User: The target is the transcriptional regulatory protein DevR (DosR) from Comamonadaceae.

Target sequence: MLLATILVEDSRTIRDNLIAALLEFADVEVLATAETASEAILAAARFAERWNLMILDLFLKEGSGLTVLRAFKERRSDQRIVVLTNYATPDIRSRCVMAGASAVFDKSTELEAFFDYLSA

Starting minibinder: SERRRRRLREILEKLIFFLRLVLIAYRRFLRRRRALEAAGNPEELAAERRRFKRFVRRHPRILPPGLEEDLEELREEEREELLEEEQ

The two are predicted to dock like this:
Amino acid sequence: MLLATILVEDSRTIRDNLIAALLEFADVEVLATAETASEAILAAARFAERWNLMILDLFLKEGSGLTVLRAFKERRSDQRIVVLTNYATPDIRSRCVMAGASAVFDKSTELEAFFDYLSA
Amino acid sequence: SERRRRRLREILEKLIFFLRLVLIAYRRFLRRRRALEAAGNPEELAAERRRFKRFVRRHPRILPPGLEEDLEELREEEREELLEEEQ
Repeated sequence: MLLATILVEDSRTIRDNLIAALLEFADVEVLATAETASEAILAAARFAERWNLMILDLFLKEGSGLTVLRAFKERRSDQRIVVLTNYATPDIRSRCVMAGASAVFDKSTELEAFFDYLSA
Repeated sequence: SERRRRRLREILEKLIFFLRLVLIAYRRFLRRRRALEAAGNPEELAAERRRFKRFVRRHPRILPPGLEEDLEELREEEREELLEEEQ
């Protein structure tokens, strides 16, 4: 299934490398990228009828990924928000799940699991 | 300085992230190759090799594109610090 994706990540280096991997490891179309919570919310609204995946970092240039999660806790059943972030402690994971995340992955230790999740 | 150490750590984290992606790509390629060889499927094996080669070609430099910019910024910070000392 094609994953119409909004990618929320404030590092250009991480974003570019992640996009290259997404295109190779999964069936992904990147609709938009965002570096801030505000940009992510605007992109999700712009593509409201199309996006079915949001890849979301919690630590953003401006604002918090938790703000974005809460903003879209109520969403279509075909829309998943997957958190991909550094230092995903048990507390951070719990906060993400309570805020409506579909899944949480640590960039350092769970990157392969993240791609496996997208392919499942 | 503390600022310089934090900046260097950020650059290293970006490099490590990139290398993890390359390692994941390589492991996925090897896994798929073994399965396709066992199944005797030469067309799919060739397709899988092309996918891996395409991924590698997207990273034609030794360093990922954004990392060179980060390193240049660090060098500029060093030059500015030297100029401040000279006043």

Advisor: Every structure and outcome discussed here is a computed prediction, not a measurement.

User: What do the binder substitutions K14T, F17Y, R27H and R54H do?

Advisor: Binder Lys14 rests on target Thr13 and Ile14, and binder Phe17 on target Ile14, Leu18 and Leu111. Binder Arg27 pairs with target Glu112, and binder Arg54 grazes target Glu24. Predicted affinity falls sharply, so the start remains the reference. No reliable pose emerges, though tyrosine's hydroxyl may suit that hydrophobic patch poorly.

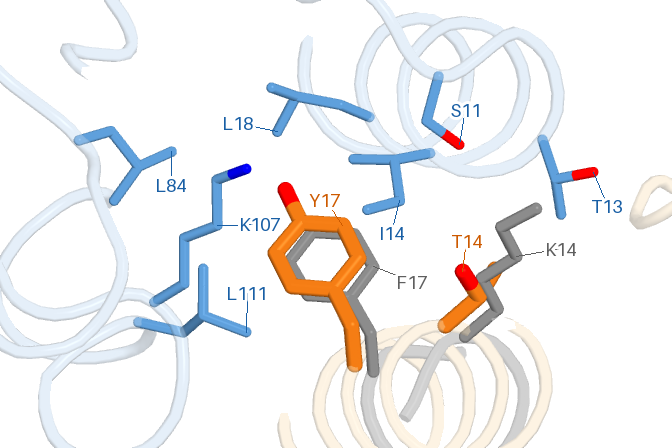
F17Y and K14T near target Thr13, Ile14 and Leu111, with old side chains gray, new ones orange and target residues blue. Each close-up shows one of several predicted models, with close polar atoms joined by dashes; the text goes by what most predictions agree on, which may be fewer bonds.

User: What about K14E, F17L, F18L and R27Y?

Advisor: Three of those binder positions change again, along with Phe18, which brushes target Asn17. The variant is predicted to bind worse. In a shifted pose, binder Glu14 hydrogen-bonds to target Ser11 and binder Leu18 meets target Asn17. However, binder Leu17 misses target Leu18 and the position 27 salt bridge disappears, losses that may outweigh the gains.

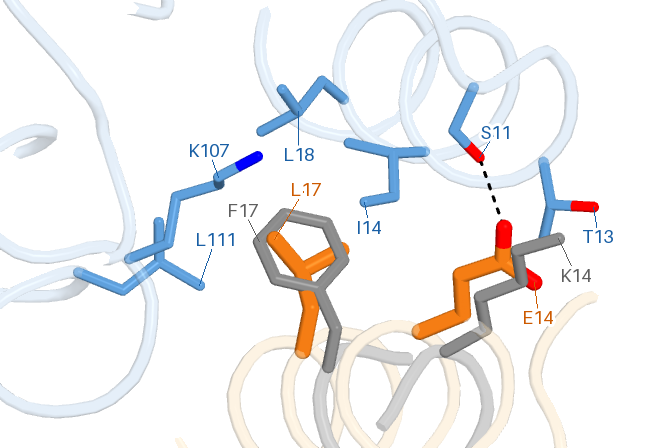
F17L and K14E beside target Ser11, Ile14 and Leu18.

User: And R20K, R54W, G66Y and E69R?

Advisor: Binder Arg20 hydrogen-bonds to the backbone of target Ser108, while the others skim target Glu24, Thr13 and Arg12. Predicted affinity is lower. The pose is uncertain, but lysine may not reproduce arginine's hydrogen bond.

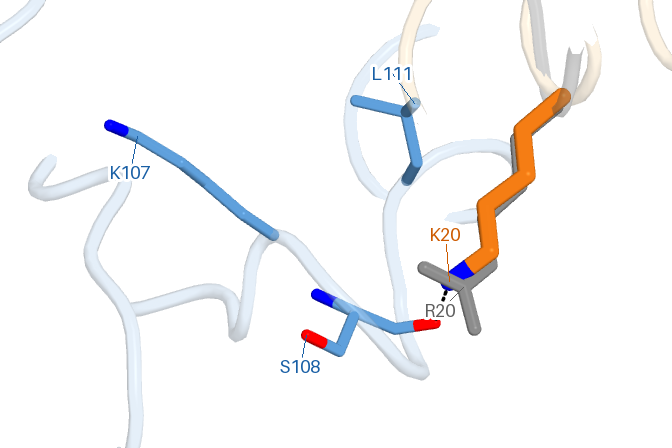
R20K near target Lys107, Ser108 and Leu111.

User: How does a step with K14H, F17W, F55R and R58W fare?

Advisor: Binder Lys14 and Phe17 cover the patch around target Ile14. On the binder's second helix, Phe55 lies against target Ala21, Glu24 and Phe25, and binder Arg58 pairs with that glutamate. The combination is computed to be very unfavorable. It yields no dependable pose, perhaps because tryptophan crowds one patch while arginine brings charge into the other.

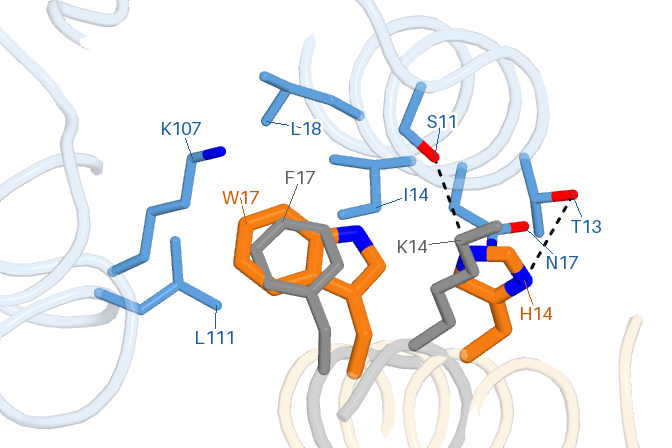
F17W and K14H near target Thr13, Ile14 and Leu18.

User: What happens with E13R, F55E and R58Y?

Advisor: Binder Glu13 hardly reaches target Tyr87, while binder Phe55 and Arg58 both engage target Glu24. Predicted affinity falls steeply. The placement is unresolved, but replacing a ring with a carboxylate near that glutamate could cost packing and add repulsion.

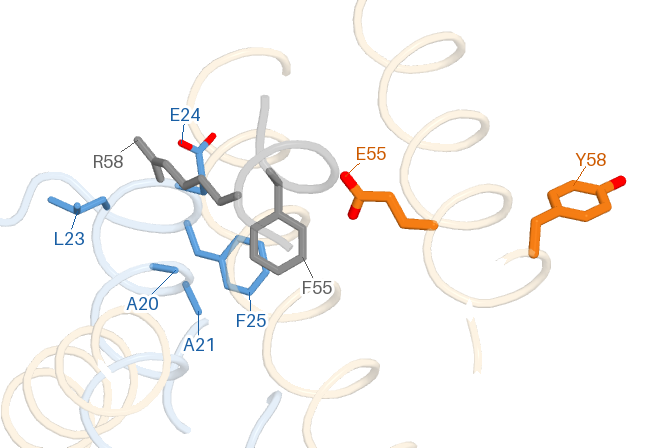
F55E and R58Y, overlaid on the reference pose, near target Ala21, Glu24 and Phe25.

User: And E13K, F55Y and G66H?

Advisor: Binder Phe55 sits against target Ala21, Glu24 and Phe25, while the other two lightly touch target Tyr87 and Thr13. Predicted affinity is about unchanged, and the reference stays. Binder Tyr55 keeps those contacts and adds target Ala20, suggesting that another aromatic ring is tolerated. Binder His66 hydrogen-bonds to target Asp16, with no net gain for the set.

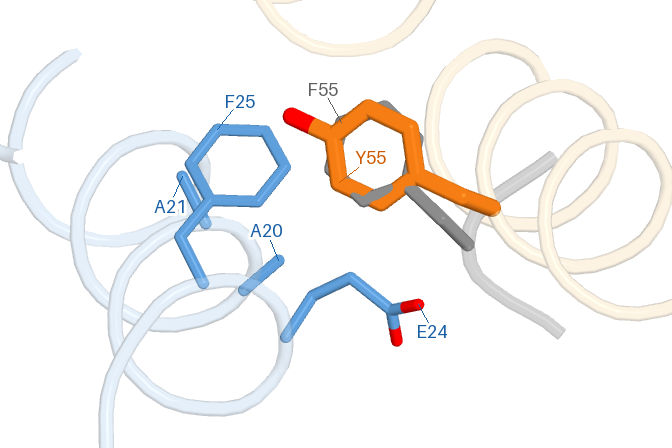
F55Y beside target Ala20, Ala21, Glu24 and Phe25.

User: What do L21F, R27E and P64K give?

Advisor: Binder Leu21 nestles among target Asn17, Ala21, Leu111 and Phe115. Binder Arg27 pairs with target Glu112, and binder Pro64 grazes target Asn17. This design is predicted to bind much worse. Without a trustworthy pose, crowding at binder position 21 and charge repulsion at 27 are only plausible explanations.

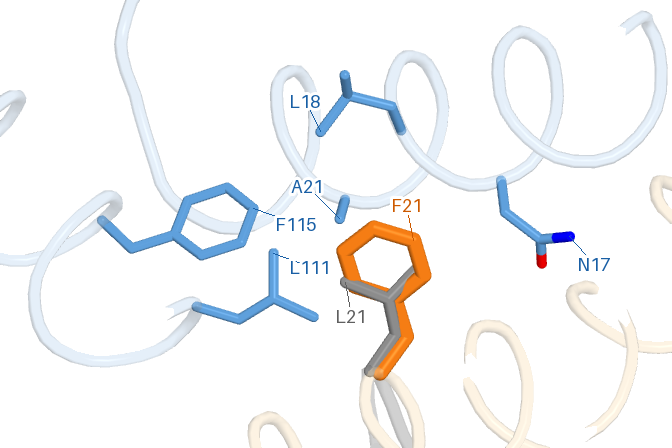
L21F among target Asn17, Ala21, Leu111 and Phe115.

User: How about K14M, R27S, R28I and R54K?

Advisor: Binder Arg27 and Arg28 form salt bridges with target Glu112 and Asp116, and the second arginine also contacts target Phe25. Binder Lys14 meets target Thr13 and Ile14, while binder Arg54 is peripheral. Predicted affinity falls. No clear pose forms, possibly because both salt bridges are removed.

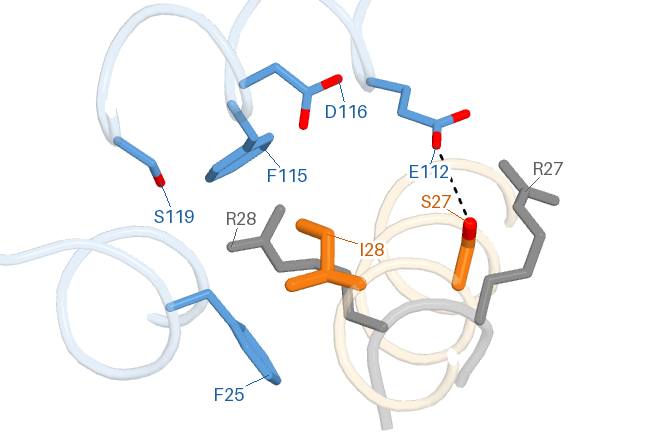
R28I and R27S near target Phe25, Glu112 and Asp116.

User: And L21I, R28W and F55G?

Advisor: Binder Leu21 and Phe55 share target Ala21, and binder Arg28 holds target Phe25 and Asp116. Predicted affinity is far lower, with no settled pose. Losing the ring and a salt bridge could explain it, although this step isolates no single substitution.

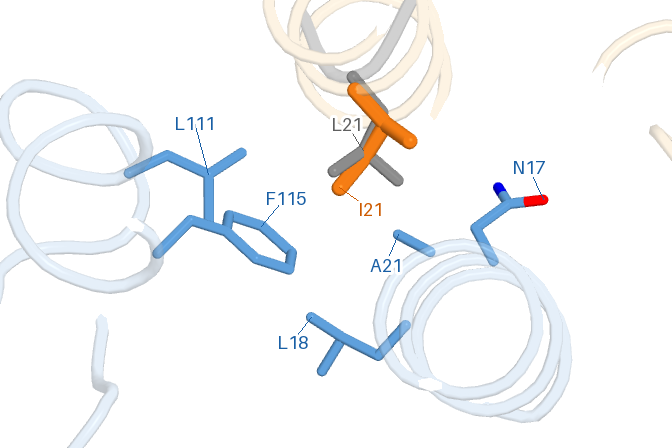
L21I near target Asn17, Ala21 and Phe115.

User: What about F18A, L21I, N41D and H59Q?

Advisor: Binder Leu21 spans target Asn17, Ala21, Leu111 and Phe115. Binder Phe18 and His59 only brush target Asn17, and binder Asn41 has no lasting contact. Predicted affinity rises, making this the reference. Binder Ile21 keeps just target Asn17 and Ala21, while binder Phe17, Arg51 and Phe55 add packing against target Asn17, Glu24 and Ala20, respectively. The helices may seat better, and the previous step's loss probably owes more to R28W or F55G than to L21I.

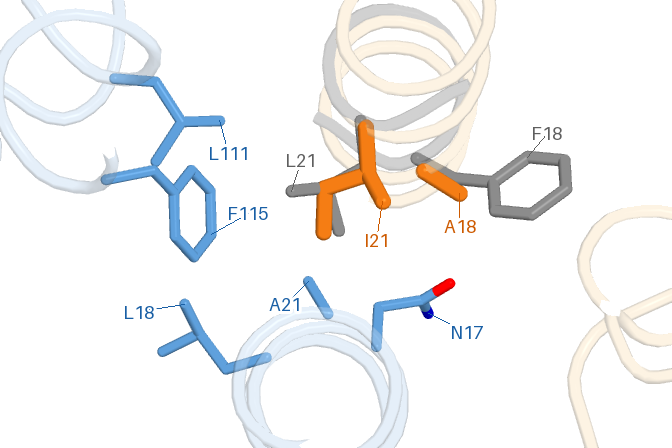
L21I and F18A near target Asn17, Leu18 and Ala21.

User: From there, what do R20L, I21D, R28H and G66Q do?

Advisor: The original residues contact target Ser108, Asn17 and Ala21, Phe25 and Asp116, and Thr13, in that order. The step is computed to be strongly unfavorable. The pose is unreliable, but burying aspartate is usually costly, and removing two interface arginines may compound that.

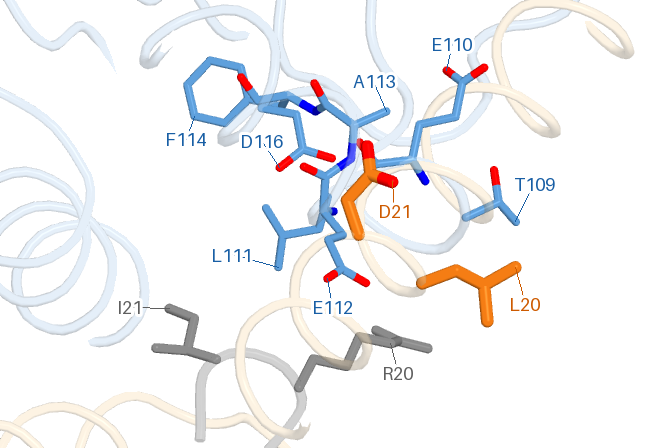
I21D and R20L, overlaid on the reference pose, with target Leu111, Glu112 and Asp116.

User: And K14M, P60Q and L67I?

Advisor: Binder Lys14 rests on target Thr13, to which the backbone of binder Leu67 hydrogen-bonds. Binder Pro60 has no persistent contact. The variant is predicted to bind better and becomes the reference. Binder Met14 reaches target Thr13 and Ile14, and binder Arg28 and Gln59 gain hydrogen bonds to the target backbone. Uncharged methionine may suit this patch, though the credit belongs to the set.

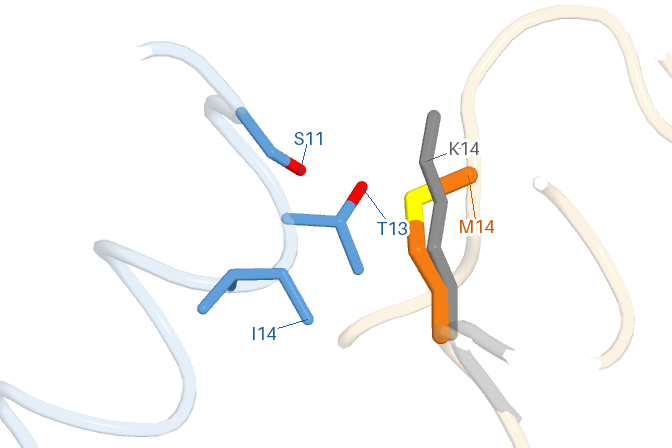
K14M beside target Ser11, Thr13 and Ile14.

User: What comes of I21M, R27Y and P65N?

Advisor: Binder Ile21 touches target Asn17 and Ala21, binder Arg27 pairs with target Glu112, and binder Pro65 skims target Thr13. Predicted affinity is much lower. Binder Met21 extends to target Leu111 and Phe115, but binder Ile24 loses the latter, binder Gln59 loses its bond to the target backbone, and binder Tyr27 finds no stable partner. The missing salt bridge and disturbed neighbors may both matter.

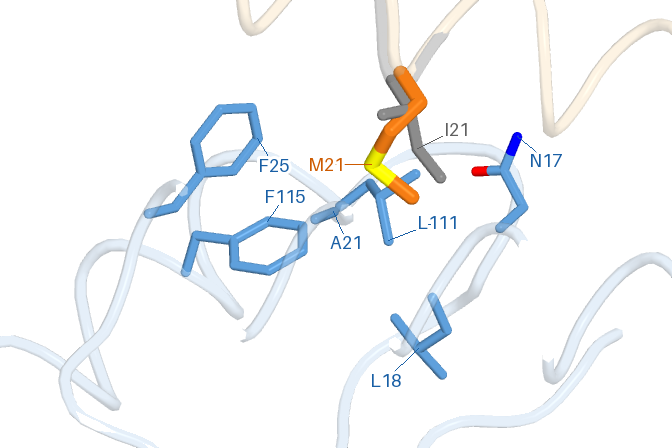
I21M among target Ala21, Leu111 and Phe115.

User: How do E13Y, F17Y and R28W fare?

Advisor: Binder Glu13 grazes target Tyr87, binder Phe17 fits among target Ile14, Asn17, Leu18, Lys107 and Leu111, and binder Arg28 engages target Phe25 and Asp116. Predicted affinity falls a long way, and no convincing pose emerges. A buried hydroxyl and a lost salt bridge are again possible causes.

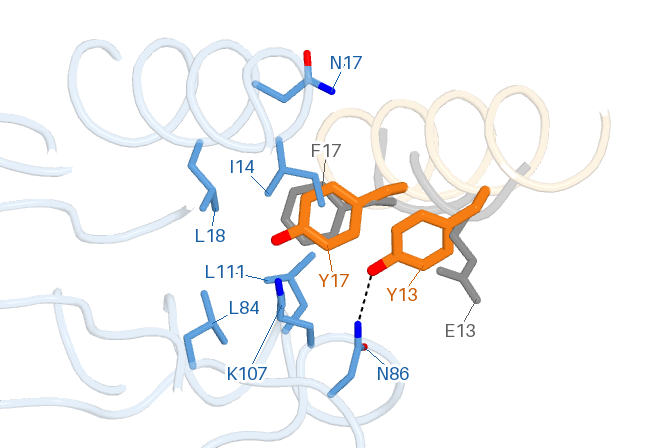
F17Y and E13Y near target Ile14, Leu18 and Lys107.

User: What about L12E, F52T and L71Y?

Advisor: None of these binder residues consistently touches the target. Predicted affinity is higher, and this becomes the reference. The replacements make no lasting contact either, while binder Gln59 gains a backbone hydrogen bond to target Asn17 and binder Arg28 loses its bond to the backbone of target Phe25. The contacts do not clearly explain the gain.

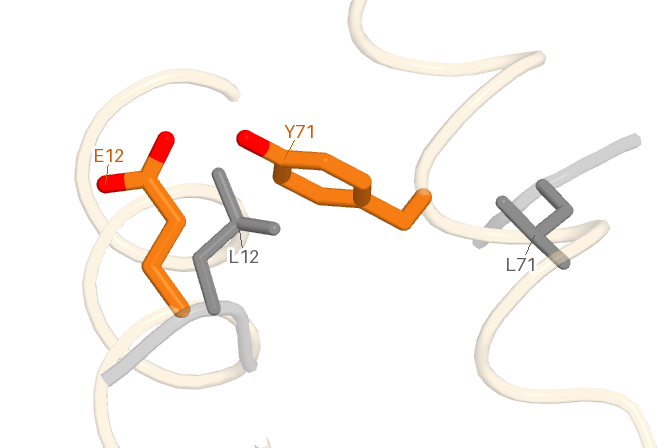
L12E and L71Y, with no target residue near enough to draw.

User: And L19A, L23A and E86D?

Advisor: These binder residues also lack stable target contacts. Predicted affinity holds about level, so the reference is kept. The new side chains find no partners, which probably explains the indifference.

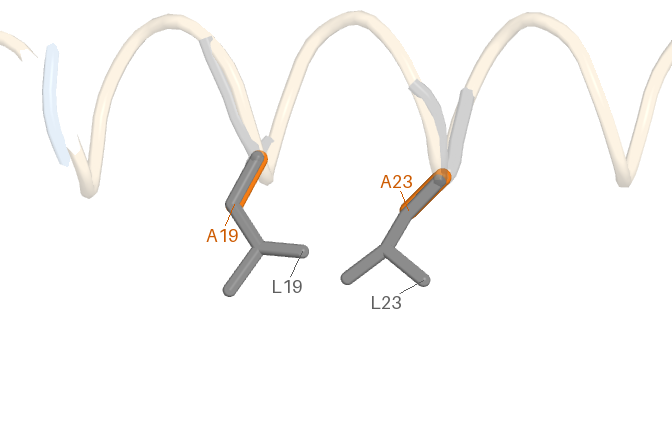
L19A and L23A, with no target residue near enough to draw.

User: Which design is best overall, and what does this target want?

Advisor: The best carries L12E, K14M, F18A, L21I, N41D, F52T, H59Q, P60Q, L67I and L71Y, and is predicted to bind far better than the start.

Final sequence: SERRRRRLREIEEMLIFALRIVLIAYRRFLRRRRALEAAGDPEELAAERRRTKRFVRRQQRILPPGIEEDYEELREEEREELLEEEQ

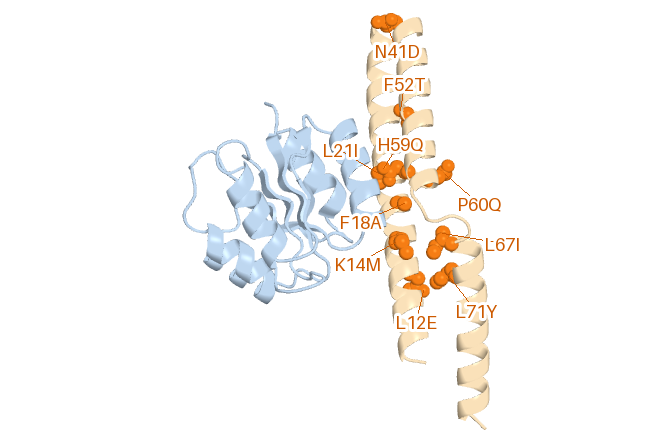
The final complex, with the target pale blue, the binder pale orange and side chains that differ from the start as orange spheres.

The predictions favor a hydrophobic center on the binder: Phe17 against target Ile14, Leu18 and Leu111, aliphatic binder residues at 21 and 24 around target Ala21, Phe25 and Phe115, and an aromatic ring at binder position 55. At the edges, binder Met14 covers target Thr13, and binder Arg20 and Gln59 hydrogen-bond to target Ser108 and Asn17. Arginines suit the acidic rim, with binder Arg27 and Arg31 at target Glu112, binder Arg28 at target Asp116, and binder Arg51 at target Glu24.

Because substitutions come in groups, single-position lessons are inferences. Still, the predictions argue against replacing binder Phe17, putting a charge or aromatic ring at 21, removing the ring at 55, or giving up the arginines at 20, 27 and 28.